# Nanobody mutations against a bacterial cytochrome c domain

The target is a bacterial cytochrome c domain-containing protein.

Target sequence: MFSAKSWRVQALGSTVAMLAAMFPQAQAADPKAGQVKAGMCATCHGALGFSTIPNAPHLAGQPAIYIEEQLKQYRSGKRANEVMAVMAKPLTDKEIENLAAWYASIPIEVGQPR

Starting nanobody, numbered sequentially along the chain: DVQLVESGGGLVQPGGSLRLSCAASGFTFSTYIMGWFRQAPGKEREFIGAIDGRGDQTFYAVSVKGRFTISRDNSKNTLYLQMNSLRPEDTAVYYCAALSFDSRYPGSGKIYWGQGTLVTVSS

Structure prediction before any mutation:
Amino acid sequence: MFSAKSWRVQALGSTVAMLAAMFPQAQAADPKAGQVKAGMCATCHGALGFSTIPNAPHLAGQPAIYIEEQLKQYRSGKRANEVMAVMAKPLTDKEIENLAAWYASIPIEVGQPR
Amino acid sequence: DVQLVESGGGLVQPGGSLRLSCAASGFTFSTYIMGWFRQAPGKEREFIGAIDGRGDQTFYAVSVKGRFTISRDNSKNTLYLQMNSLRPEDTAVYYCAALSFDSRYPGSGKIYWGQGTLVTVSS
Repeated sequence: MFSAKSWRVQALGSTVAMLAAMFPQAQAADPKAGQVKAGMCATCHGALGFSTIPNAPHLAGQPAIYIEEQLKQYRSGKRANEVMAVMAKPLTDKEIENLAAWYASIPIEVGQPR
Repeated sequence: DVQLVESGGGLVQPGGSLRLSCAASGFTFSTYIMGWFRQAPGKEREFIGAIDGRGDQTFYAVSVKGRFTISRDNSKNTLYLQMNSLRPEDTAVYYCAALSFDSRYPGSGKIYWGQGTLVTVSS
């Protein structure tokens, strides 16, 4: 009685636990929230991440993990830049993730060199 | 020397308006991106908005968009912040900032701050 029915009960319990584990734990970045937050970045980096400032790089289409790592390094001081340190200091990890997702989502097209 | 001097702060009732000015000297004003920041007691300095060197593009924090307007007059080397529909939450020290990007010096991203002007929104 115990051995035959115990694995069916555990199988049903495992199925329920696996379904519960598949729900709501997605930590998906939110590029729409990133776009809203990017208003603080746009004067230097451009509204769509295309900069006209010599020392402010283009952000459009840069890999999200690169942007995230650089913002964290500016915030911590590991990457030095006085302007970016001030801009990055109040950012939460979630805001950094969202900003990175927004800029990475901007399509770019590479032209032929002239 | 770079100098940024804010003025126009004071006590104002909720729903009121104030106009802040920032007189700039010691640099070529028209080539700098200018910004406004604020710092409420016990909080981090908060970005308000910025304006490019020509005055063509402005950007605002969500908390002030539609209520605050940034402008500049490059002939007078003056940055402005028009604040309308003021709320008690807008109480802070407001700072003018100049963002230096001098391509002659690698890593030259510098920010120059004014001393700030206090805005108090209270009945």

All structures here are predicted, and binding outcomes are computed from them rather than measured.

## Variant 1

Does F101->R/K110->R disrupt the binder's association with the target?

Prediction: Yes, association is disrupted. In the binder's CDR3, F101 rests against target C44, I53, N55 and V83, while K110 only grazes target E82 and V83. With both arginines, the binder cannot be placed reliably, and neither mutation can be blamed alone. The starting design remains the incumbent, the best design so far and the basis of the next variant.

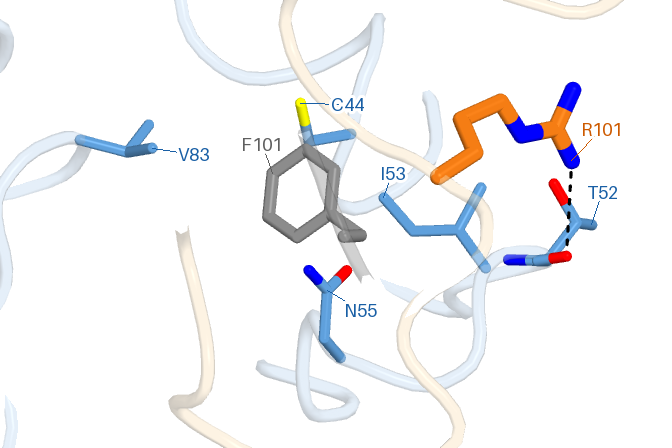
F101->R is shown near target C44, T52, I53, N55 and V83, with the old side chain gray, the new one orange and target residues blue. Only one of the repeated predictions is pictured each time, with dashes for its possible hydrogen bonds; the text counts only contacts that most of the models share.

## Variant 2

In what direction, if any, would K110->I move binding?

Prediction: No direction; it stays put. Isoleucine skims target E82 and V83 just as lysine does, suggesting that the positive charge contributes little here. Binder F59 picks up a contact with target M40, but the incumbent stays.

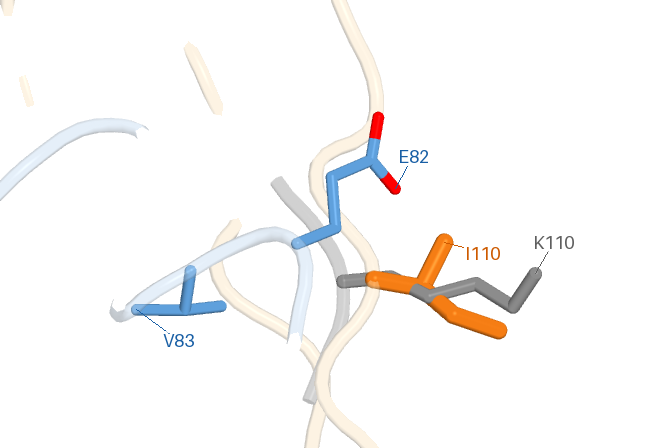
K110->I is shown beside target E82 and V83.

## Variant 3

What is the expected binding outcome of S103->T?

Prediction: Probably unchanged binding. Threonine adds a methyl group, and this CDR3 position goes from brushing target N55 to resting against it. The closer contact apparently adds little, and the mutation is not kept.

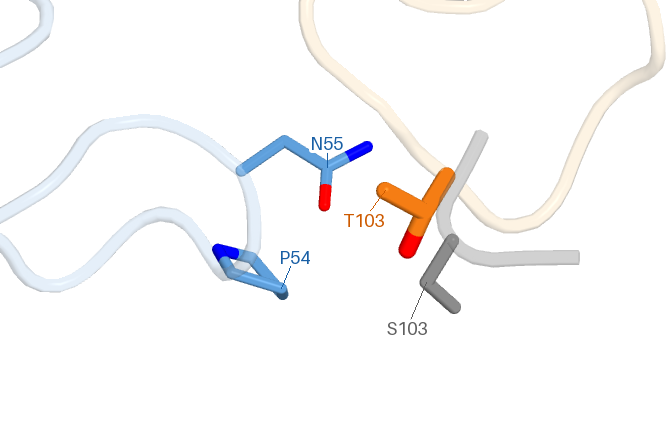
S103->T is shown beside target P54 and N55.

## Variant 4

True or false: relative to the incumbent, F101->L would favor binding.

Prediction: False; binding would be unaffected. Leucine preserves the contacts with target C44, I53 and V83 and gives up the one with N55. The aromatic ring therefore seems dispensable on this largely nonpolar patch. The incumbent is unchanged.

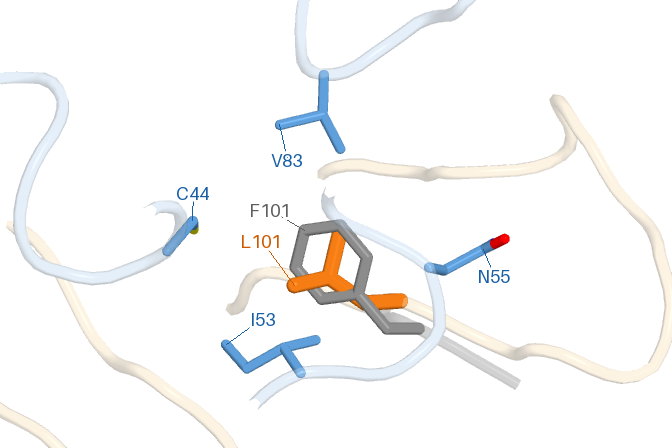
F101->L is shown with target C44, I53, N55 and V83.

## Variant 5

Weaker or stronger: the binder with A50->E/I51->Q?

Prediction: Weaker. In CDR2, A50 sits against target T43, which I51 scarcely reaches. The variant has no dependable placement. A larger, charged glutamate may fit poorly against the threonine, or losing the isoleucine may unsettle the binder's own packing. Both mutations are dropped.

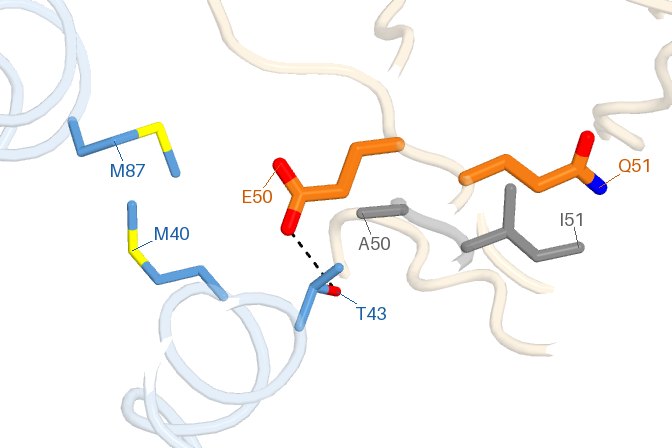
A50->E/I51->Q is shown with target M40, T43 and M87.

## Variant 6

Does I33->F/K110->A disrupt association with the target?

Prediction: Yes, association is disrupted. I33, in CDR1, nestles against target T43 and I53, while binder K110 is peripheral. The new contacts are uncertain. Since variant 2 tolerates losing the lysine, crowding by the phenyl ring is the likelier cause, though it is not tested alone. The incumbent stays.

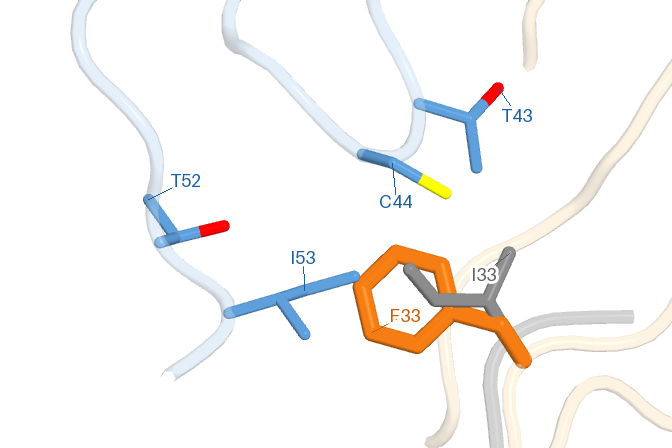
I33->F is shown with target T43, C44, T52 and I53.

## Variant 7

In what direction, if any, would D52->N/F101->S/Y105->P move binding?

Prediction: Upward. Binder position 52 in CDR2 still grazes target T43, and position 105 in CDR3 still grazes target N55. Serine at 101 gives up the phenylalanine's packing and only brushes target P54 and N55.

Elsewhere, binder G109 gains a backbone-to-backbone hydrogen bond with target V83, and binder F59 meets target M40. Binder F37, F47 and A50 lose their packing against target M87, M40 and T43, respectively. A smaller side chain and a stiff proline may let CDR3 settle differently, but no single mutation can be credited. All three enter the new incumbent.

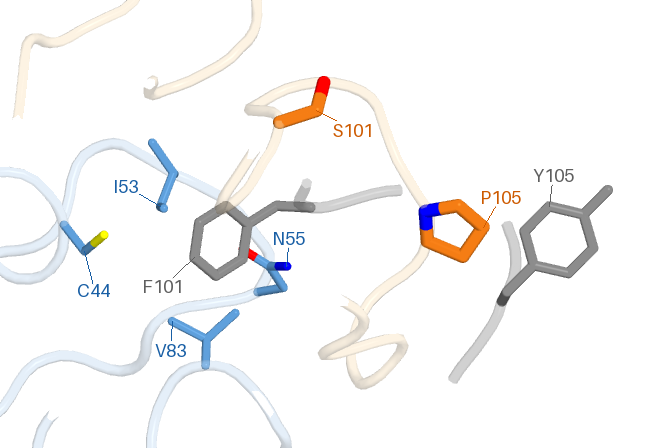
F101->S/Y105->P is shown with target C44, I53, N55 and V83.

## Variant 8

What is the expected binding outcome of Q57->N?

Prediction: Probably unchanged binding. Q57, in CDR2, lightly touches target A42 and T43. The shorter asparagine forms a hydrogen bond to T43, and binder P106 gains contact with target P54. The new bond may merely replace one with water. The mutation is not carried forward.

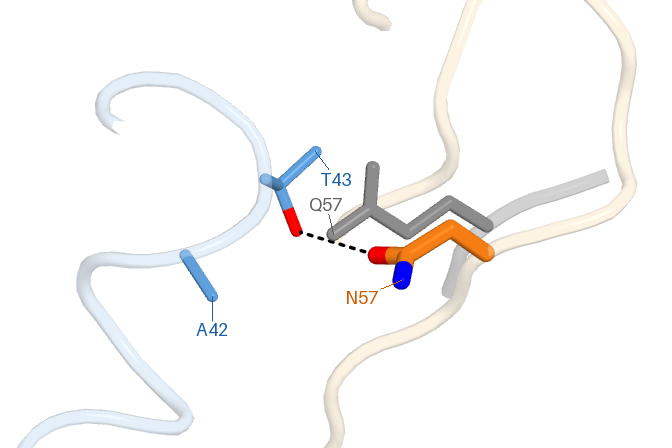
Q57->N is shown beside target A42 and T43.

## Variant 9

True or false: relative to the incumbent, F59->L/L99->M would favor binding.

Prediction: False; it would disfavor binding. F59, in CDR2, lies against target G39 and M40, while L99, in CDR3, just reaches target V83. No trustworthy complex emerges for the variant. A flat ring may cover the helix at that glycine better than leucine does, although the change at 99 could also be responsible. The incumbent stays.

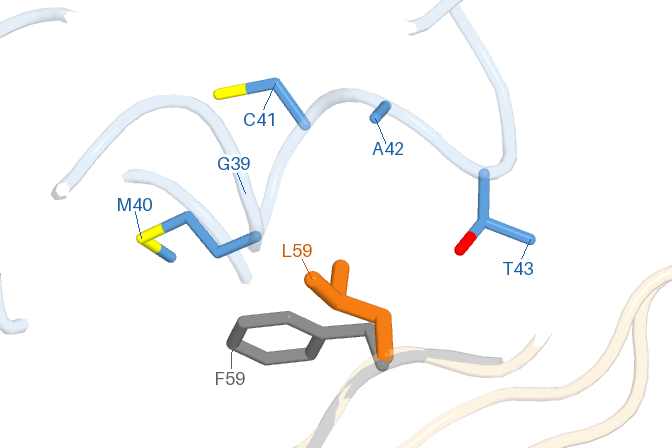
F59->L is overlaid on the earlier design's pose, with target G39, M40, C41, A42 and T43.

## Variant 10

Weaker or stronger: the binder with Q57->F/L99->Y/I111->H?

Prediction: Much weaker. Binder Q57 and L99 make only marginal contacts, but I111, in CDR3, fits against target E82, V83 and V86 and makes a backbone hydrogen bond to E82. The variant cannot be positioned with confidence. Polar histidine may suit the two valines poorly, and the other new rings may add crowding. None of the mutations is kept.

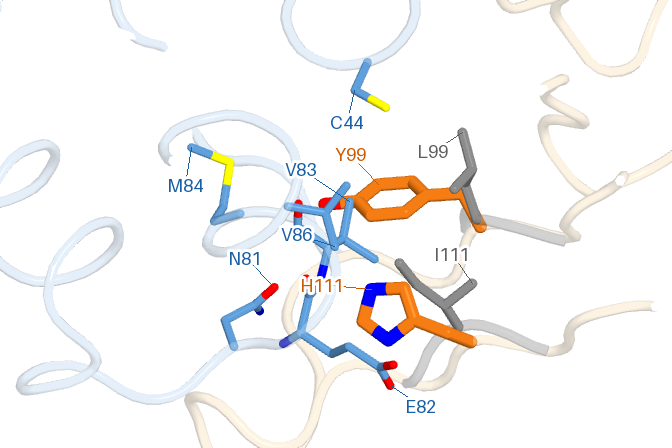
I111->H/L99->Y is overlaid on the earlier design's pose, with target C44, N81, E82, V83, M84 and V86.

## Variant 11

Does S101->R disrupt association with the target?

Prediction: No, association is unaffected. Serine brushes target P54 and N55, and arginine brushes I53 and P54. Binder A50 regains target T43, while binder G109 loses its backbone bonds to target E82 and V83. Arginine is tolerated here, so the setback in variant 1 may reflect K110->R or the different surrounding loop. The incumbent keeps serine.

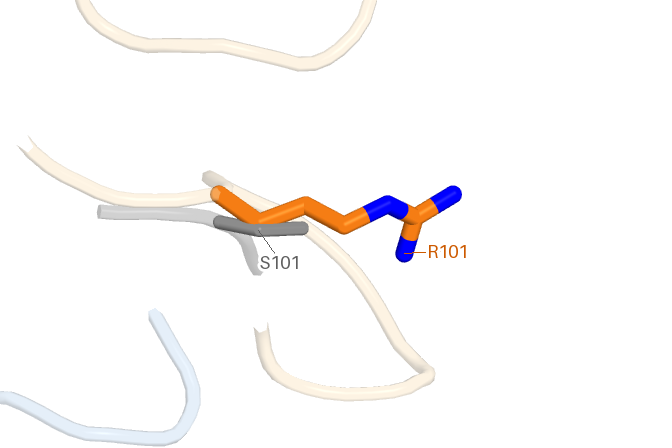
S101->R is shown with no target residue close enough to be drawn.

## Variant 12

In what direction, if any, would S100->Q/I111->F move binding?

Prediction: Sharply downward. In CDR3, S100 hydrogen-bonds to target N55, and I111 leans on target E82, V83 and V86. Both replacements are bulkier and may overfill close-fitting sites, but without a reliable model of the complex the cause stays open. The incumbent stands.

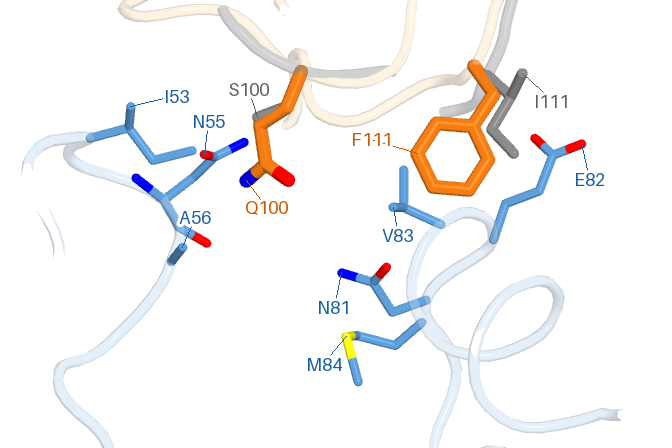
I111->F/S100->Q is overlaid on the earlier design's pose, with target I53, N55, A56, N81, E82, V83 and M84.

## Variant 13

What is the expected binding outcome of P105->L?

Prediction: Probably unchanged binding. Proline only skims target N55, and leucine makes no lasting contact, as might be expected at the edge of an interface. A salt bridge appears between binder framework E44 and target K89 without evident benefit. Proline is retained.

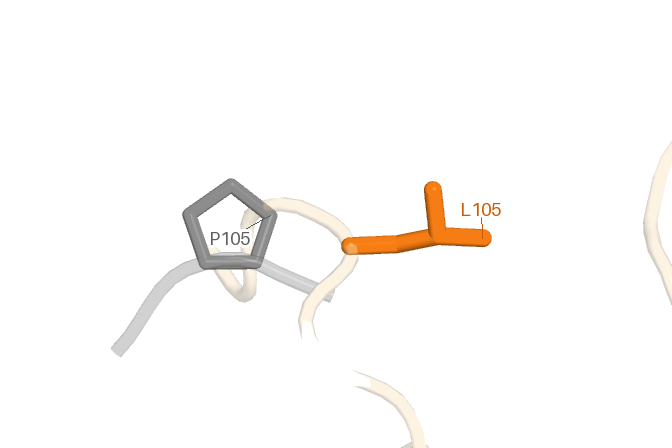
P105->L is shown with the old binder overlaid on the new pose and no target residue close enough to be drawn.

## Variant 14

True or false: relative to the incumbent, I33->H/L99->Y would favor binding.

Prediction: False; it would strongly disfavor binding. Binder I33 covers target T43, C44 and I53, and binder L99 grazes target V83. The variant's placement is unresolved. Histidine may be too polar or the wrong shape for that patch, but L99->Y also appears in variant 10 and is equally suspect. Both are discarded.

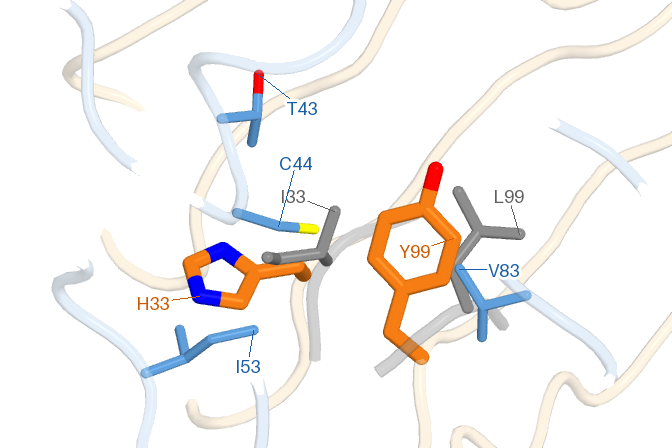
I33->H/L99->Y is shown with target T43, C44, I53 and V83.

## Variant 15

Weaker or stronger: the binder with P105->S/K110->Y?

Prediction: Weaker. Before and after, binder position 105 lightly touches target N55, and position 110 lightly touches target E82 and V83. The contacts do not explain the result. The incumbent stays.

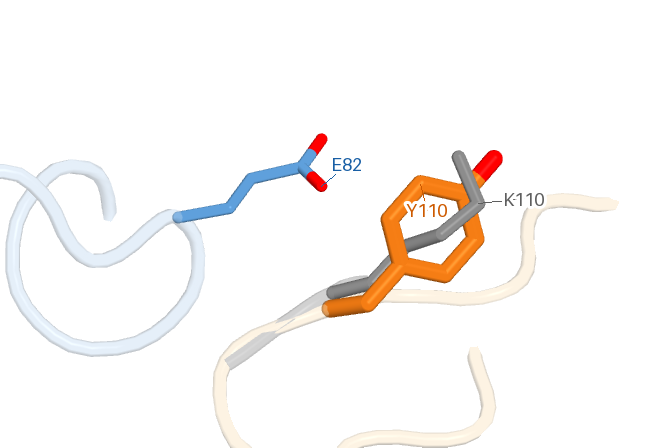
K110->Y is shown beside target E82.

## Variant 16

Does S108->F/G109->P disrupt association with the target?

Prediction: Yes, association is disrupted. In CDR3, G109 pairs its backbone with those of target E82 and V83, whereas proline rests against target N81. Binder position 108 loses its faint contact with target N55, which binder P106 now meets. Proline lacks an amide hydrogen and restricts the backbone, so it may distort the loop, though the phenylalanine could contribute. Neither is kept.

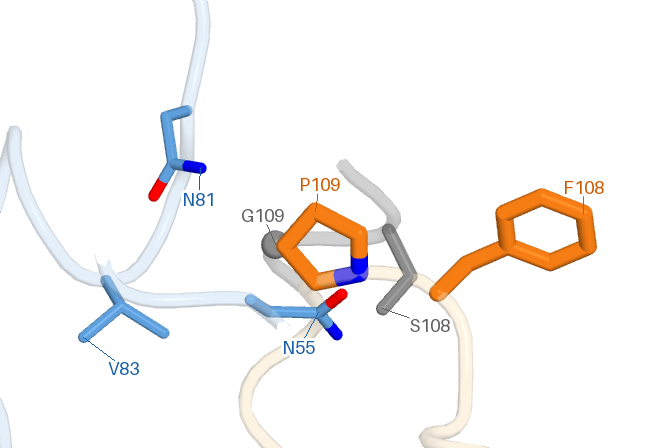
G109->P/S108->F is shown with target N55, N81 and V83.

## Variant 17

In what direction, if any, would G107->S/I111->L move binding?

Prediction: Upward. Leucine preserves the packing against target E82, V83 and V86 and the backbone hydrogen bond to E82. CDR3 position 107 loses its light touch on target N55, binder P105 settles against N55, and binder G109 loses its bond to target V83. Leucine's branching may fit the helix better, but the contacts do not show which mutation helps. Both enter the new incumbent.

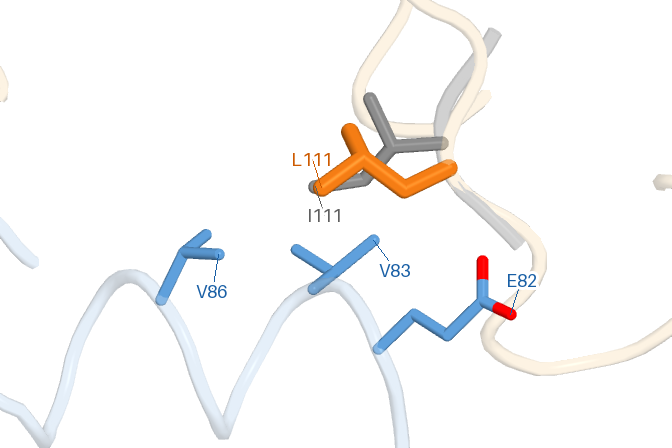
I111->L is shown with target E82, V83 and V86.

## Variant 18

What is the expected binding outcome of S100->D?

Prediction: Probably improved binding. In the incumbent, S100 only brushes target C44, I53 and N55. Aspartate presses against I53 and N55 and hydrogen-bonds to N55, whose amide is a natural partner for a carboxylate.

Binder S107 also gains hydrogen bonds to target N55, and binder P106 meets target P54. Binder P105 loses its packing against N55, and binder G109 its backbone bond to target E82. The polar network around N55 plausibly outweighs these losses. The mutation is kept.

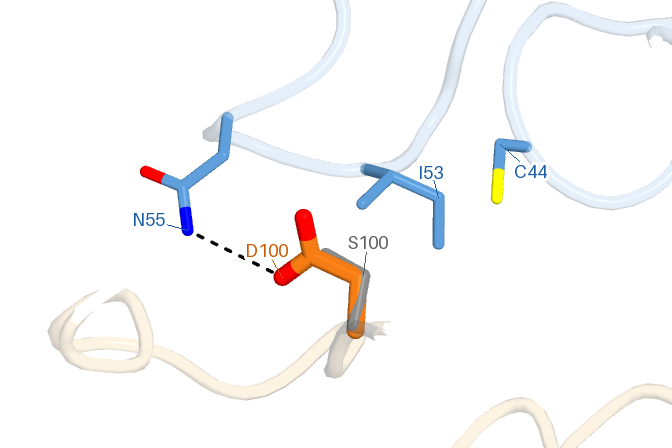
S100->D is shown with target C44, I53 and N55.

## The overall best design

Variant 18 carries D52->N/S100->D/F101->S/Y105->P/G107->S/I111->L. It is predicted to bind far better than the starting nanobody, with moderate confidence in the modelled interface.

Final sequence: DVQLVESGGGLVQPGGSLRLSCAASGFTFSTYIMGWFRQAPGKEREFIGAINGRGDQTFYAVSVKGRFTISRDNSKNTLYLQMNSLRPEDTAVYYCAALDSDSRPPSSGKLYWGQGTLVTVSS

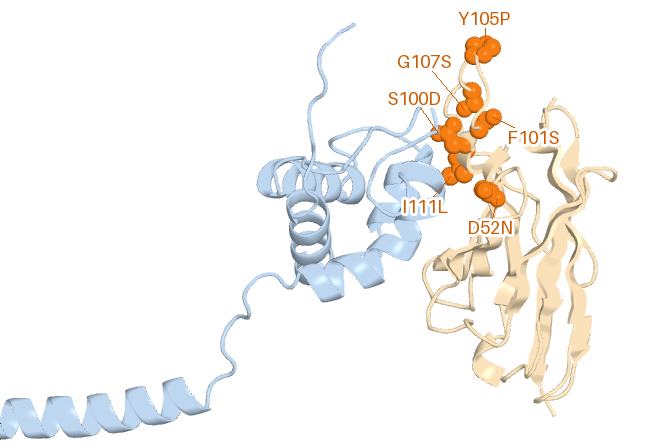
The whole final complex is shown with the target pale blue, the binder pale orange and side chains that differ from the start as orange spheres.

## What this target wants from a binder

The predictions favor compact polar side chains facing the target's loop at N55. Aspartate at binder position 100 is the only gain traced to a single mutation, and it comes with binder S107 already present to join the hydrogen bonding. Binder R104 and P106 rest against neighboring target P54.

They also favor aliphatic side chains at binder positions 33 and 111: isoleucine against target T43, C44 and I53, and leucine against target E82, V83 and V86. Binder aromatics cover more of the helices, with F59 on target G39 and M40, F47 on target M40 and M87, and F37 and W113 on target V86. The binder's small A50 fits against target T43, while its position 101 needs no aromatic ring.

The predictions disfavor binders with aromatic rings at 33, 99 or 111, glutamate at 50, leucine at 59, glutamine at 100 or proline at 109. Each of these appears only alongside other mutations, so each is a reason for caution rather than a demonstrated cause.